Interviewer: The target is a co-chaperone DjlA N-terminal domain-containing protein from Methyloceanibacter: MKASKEEVAGSMGTDADWVLKAMVAVAASDGHLDSREVGLIQQVYEDRTGRKLTADEVARAVDANARGDVLAQFGAASKTLDMETKEEMVRAAYLVLLADDRIAGEERKKLKDISGALQIPEIHFGAILEDLALWLAKIKG

The starting nanobody, numbered sequentially like the target, is: QLQLVESGGGLVQAGGSMRLSCAASRNIFGSLVGWHRQAPGKQRELVAKIFLNFINYADSVKGRFTISRDNTKNTVYLQMNSLKVEDTAVYYCAAAVNGDDWSYWGQGTQVTVSS

Designer: All structures and binding outcomes here are computed predictions, not measurements.

Interviewer: What does F51W do in the binder's CDR2?

Designer: It makes a far poorer predicted binder. Phe51 nestles against the target's helical Trp135, Leu136 and Ile139. Tryptophan may be too bulky there, though the mutant has no reliable pose to confirm it.

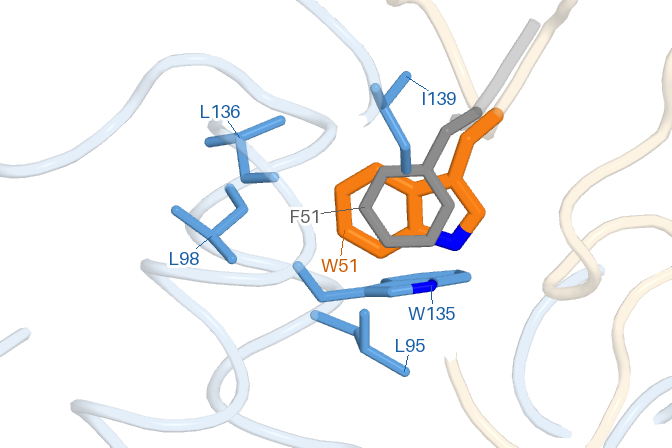
F51W, with the old side chain gray, the new one orange, and target residues including Trp135, Leu136 and Ile139 blue. Each close-up shows one of several predicted models, with close polar atoms joined by dashes; the description keeps to bonds found in a majority of the models.

Interviewer: How about F29Y in CDR1 with K49F in CDR2?

Designer: Predicted affinity is lower. Phe29 rests against target Gln43, Val44 and Ala99, while Lys49 hydrogen-bonds to the backbone of target Lys138. The changes add a hydroxyl and remove a charged amine, but the new contacts are uncertain and neither change can be blamed alone.

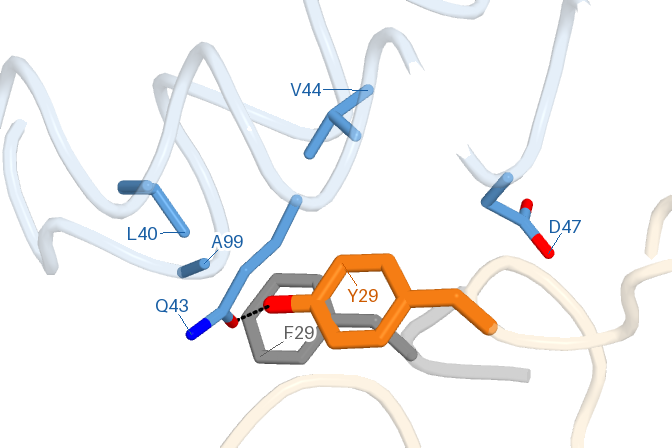
F29Y beside target Gln43, Val44, Asp47 and Ala99.

Interviewer: And R26K in CDR1?

Designer: Predicted affinity is much lower, with no dependable pose. Arg26 only grazes target Asp47, and lysine keeps the positive charge, so the contacts don't explain so large a loss.

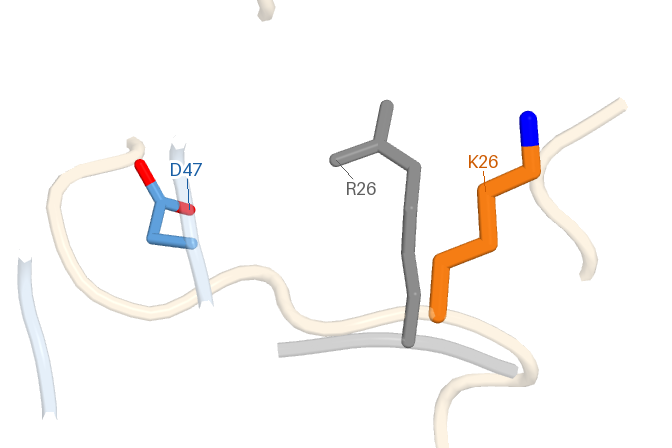
R26K overlaid on the parent pose near target Asp47.

Interviewer: What about F29W with G30A, in the same loop?

Designer: Predicted affinity is about the same, so the parent sequence stays. Trp29 trades target Val44 for Leu40, Ala30 picks up Val44, and both keep their backbone hydrogen bonds to target Asp47. Elsewhere, binder Arg26 gains a hydrogen bond and binder Asn53 loses one, so gains and losses may cancel.

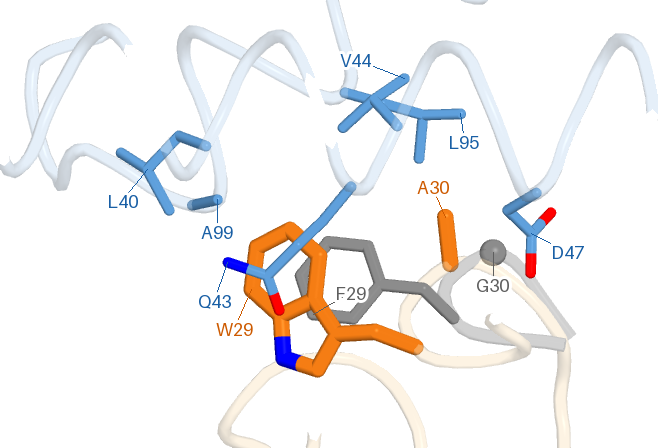
F29W and G30A with target Leu40, Val44 and Asp47.

Interviewer: How does N27Y in CDR1 fare?

Designer: It is a poorer predicted binder. Asn27 hydrogen-bonds to target Gln43 and lies against Glu46 and Asp47. The mutant's placement is uncertain, but a small amide plausibly suits this polar helix face better than a ring.

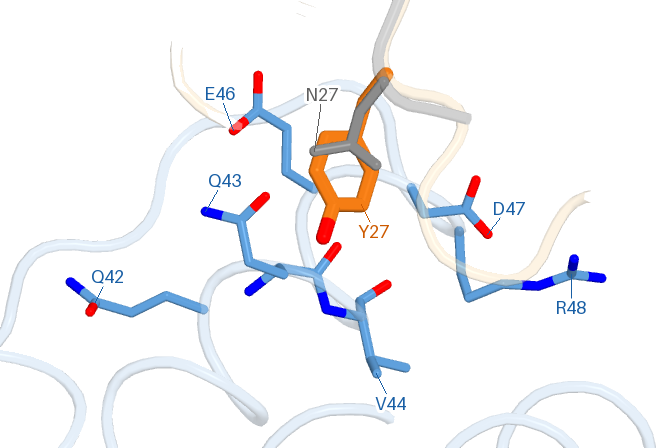
N27Y overlaid on the parent pose near target Gln43, Glu46 and Asp47.

Interviewer: What happens with D100I in CDR3?

Designer: Predicted affinity is lower. Asp100 only brushes target Trp135, and no trustworthy pose shows isoleucine making more of that contact. A branched hydrophobic residue might disturb the loop's shape.

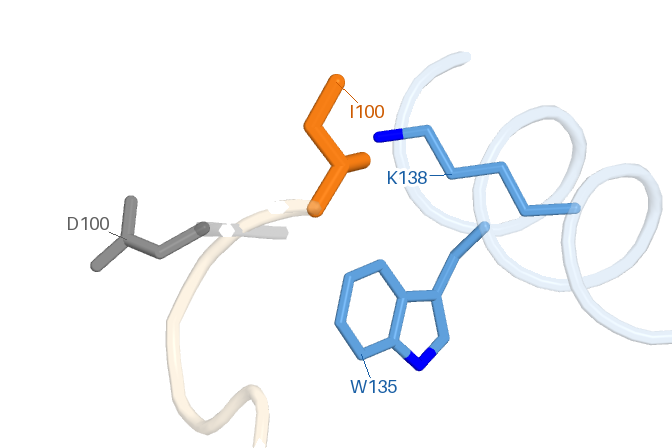
D100I overlaid on the parent pose near target Trp135 and Lys138.

Interviewer: And L52W in CDR2?

Designer: That mutant is a much poorer predicted binder, without a settled pose. Leu52 fits against target Leu95, Leu98 and Ala99, a hydrophobic patch that probably lacks room for a rigid indole.

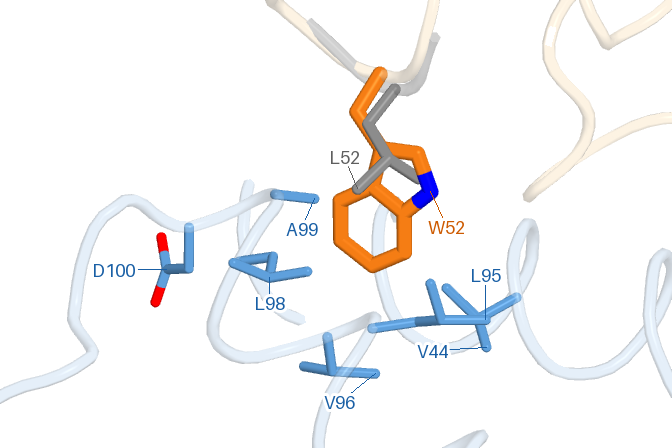
L52W overlaid on the parent pose near target Leu95, Leu98 and Ala99.

Interviewer: What does D100V do?

Designer: It lowers predicted affinity, and the complex is uncertain. Valine, like isoleucine, removes the charge and branches close to the backbone. Either effect could matter more than Asp100's faint contact with target Trp135.

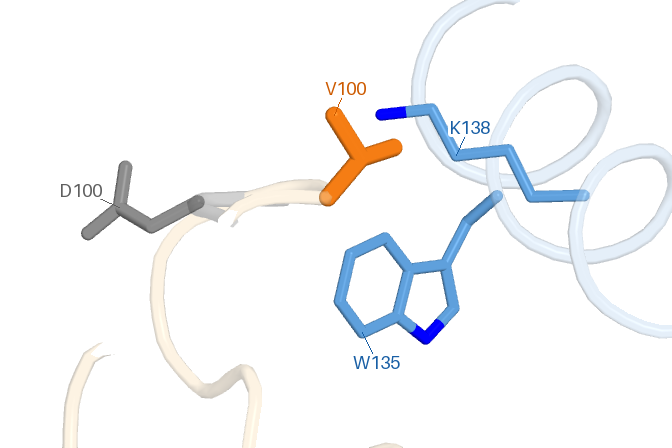
D100V overlaid on the parent pose near target Trp135 and Lys138.

Interviewer: How about N27H with L52F?

Designer: The pair gives a poorer predicted binder, with unresolved contacts. Rings replace both the amide bonded to target Gln43 and the leucine beside target Leu95. That echoes the earlier losses at these positions, although either change could be responsible.

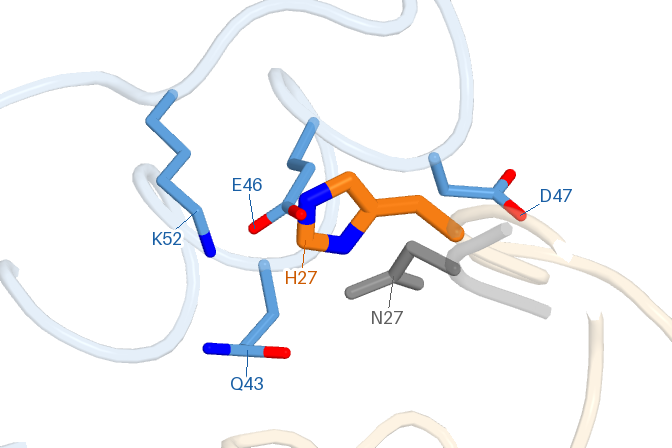
N27H overlaid on the parent pose near target Gln43, Glu46 and Asp47.

Interviewer: And V97R in CDR3?

Designer: Predicted affinity is higher, and this becomes the parent sequence. Val97 hardly reaches target Trp135, whereas Arg97 forms a salt bridge with target Asp47 and hydrogen-bonds to its backbone. Binder Arg26 also gains a bond to that backbone. These attractions apparently outweigh repulsion from nearby target Arg48.

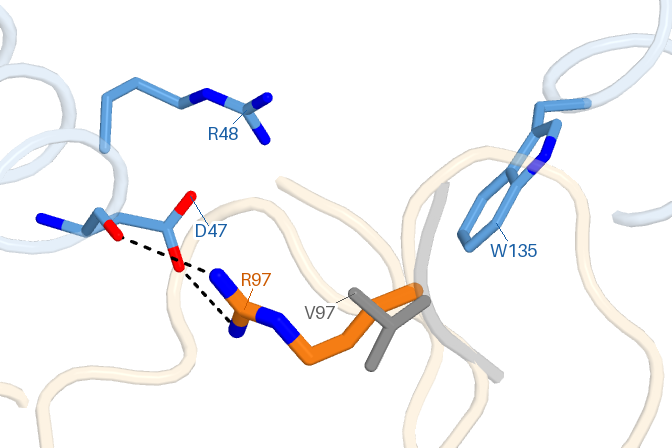
V97R with target Asp47, Arg48 and Trp135.

Interviewer: What about L52Y with N98Y in CDR3?

Designer: Predicted affinity is far lower. Tyr52 leaves target Leu98 and reaches Leu40 and Val44. Tyr98 swaps asparagine's hydrogen bond to target Arg48 for one to Asp131, and meets Arg91, Leu132 and Trp135. However, the pose shifts: binder Arg26 loses its bond, and binder Phe29 loses target Val44 and Ala99. The larger rings seem to gain contacts at the expense of the existing fit.

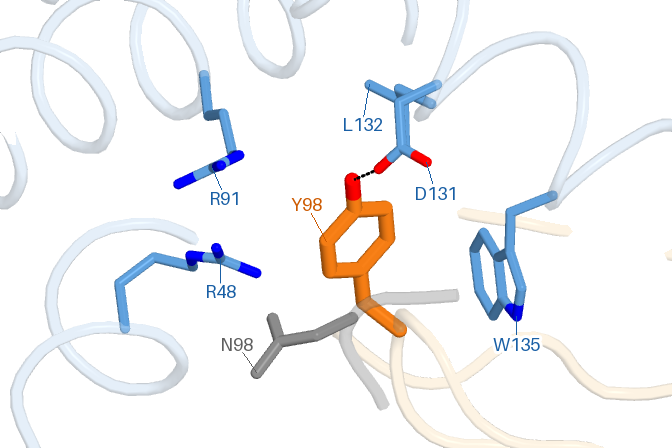
N98Y with target Arg48, Arg91, Asp131 and Trp135.

Interviewer: How does K49F fare alone?

Designer: It is a better predicted binder and is carried forward. Phe49 gives up lysine's hydrogen bond to the backbone of target Lys138 but stays against Ile139, which may prefer a nonpolar neighbour. The earlier loss involving K49F came with F29Y and without Arg97.

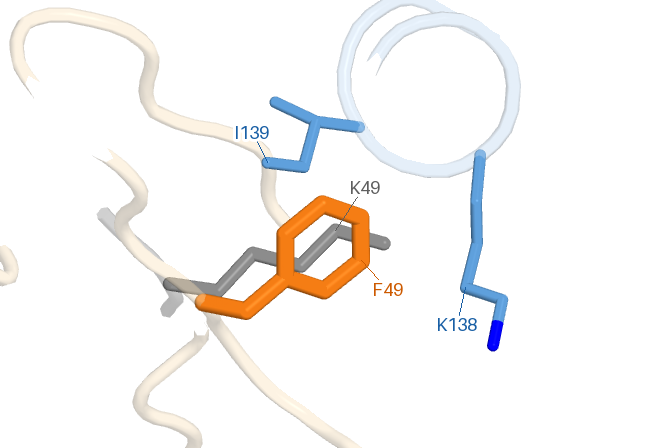
K49F with target Lys138 and Ile139.

Interviewer: And L32R in CDR1 with the reversal F49K?

Designer: The result is a much poorer predicted binder with no clear pose. Leu32 touches target Trp135 and Ile139, and Phe49 also meets Ile139, so both changes bring charge to a hydrophobic surface. The previous parent sequence tolerates Lys49, which points toward Arg32 as the larger problem.

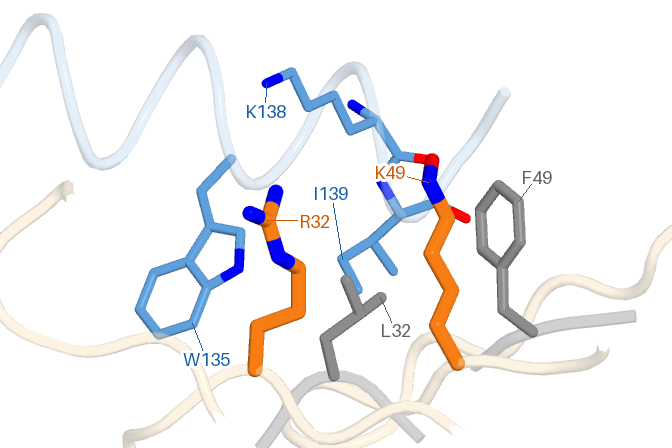
L32R and F49K with target Trp135, Lys138 and Ile139.

Interviewer: What does D100G do?

Designer: Predicted affinity is much lower. In this parent sequence, Asp100's backbone hydrogen-bonds to target Trp135. Glycine could keep that bond, but its placement is unreliable, so the contacts leave the loss unexplained.

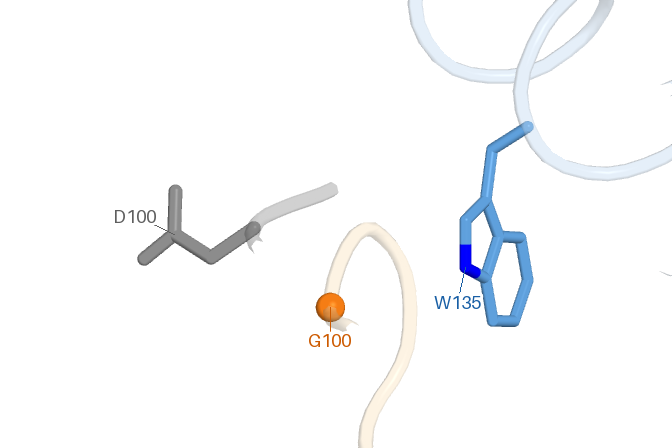
D100G beside target Trp135.

Interviewer: How about R97E with G99P, both in CDR3?

Designer: They make a far poorer predicted binder, whose pose is uncertain. Glutamate replaces the salt bridge to target Asp47 with likely repulsion. Proline restricts the loop and lacks an amide hydrogen, which could disrupt the backbone bond Gly99 makes to target Trp135. Their effects can't be separated.

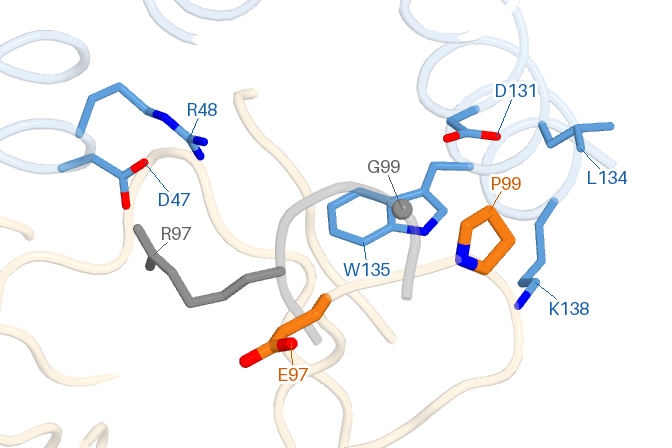
R97E and G99P overlaid on the parent pose near target Asp47, Arg48 and Trp135.

Interviewer: And D100G with W102Y, also in CDR3?

Designer: Predicted affinity is higher, and both changes are kept. Gly100 retains the backbone bond to target Trp135, while neither Trp102 nor Tyr102 steadily touches the target. Binder Ser31 gains a hydrogen bond to target Asp47, and binder Phe51 gains target Leu98 and Leu136. Since D100G alone loses against the same parent sequence, Tyr102 makes the difference, perhaps by reshaping the loop. Its effect without Gly100 is unknown.

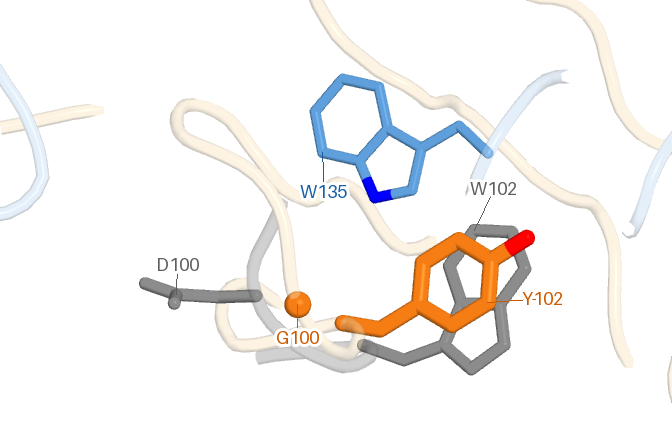
D100G and W102Y with target Trp135.

Interviewer: Which design ranks highest overall?

Designer: The one carrying K49F, V97R, D100G and W102Y, a far better predicted binder than the start: QLQLVESGGGLVQAGGSMRLSCAASRNIFGSLVGWHRQAPGKQRELVAFIFLNFINYADSVKGRFTISRDNTKNTVYLQMNSLKVEDTAVYYCAAARNGGDYSYWGQGTQVTVSS

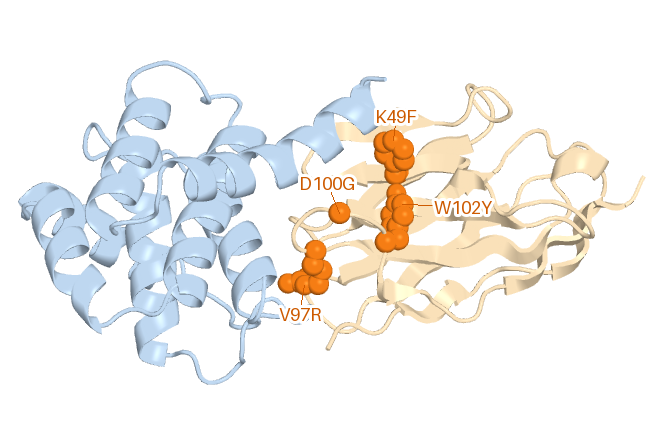
The final complex, with the target pale blue, the binder pale orange and side chains that differ from the start as orange spheres.

Interviewer: What does this target want from a binder?

Designer: The predictions favor a polar network beside a hydrophobic patch. The network centres on target Asp47, which pairs with a positive side chain at binder position 97 and hydrogen-bonds with binder Arg26, Ser31 and the backbone at 29 and 30. Small amides at binder positions 27 and 98 suit target Gln43 and Arg48.

The patch, formed by target Leu95, Leu98, Ala99, Trp135, Leu136 and Ile139, favors leucine at binder positions 32 and 52 and phenylalanine at 49 and 51, with the unvaried Phe54 alongside. Binder position 29 takes phenylalanine, or tryptophan together with Ala30.

In the binder, the predictions argue against tryptophan at 51, rings at 27 or 52, lysine at 26, and isoleucine or valine at 100. Paired changes also cast doubt on arginine at 32, glutamate at 97 and proline at 99. Glycine at 100 is favored only alongside Tyr102, so CDR3 changes are best judged in combination.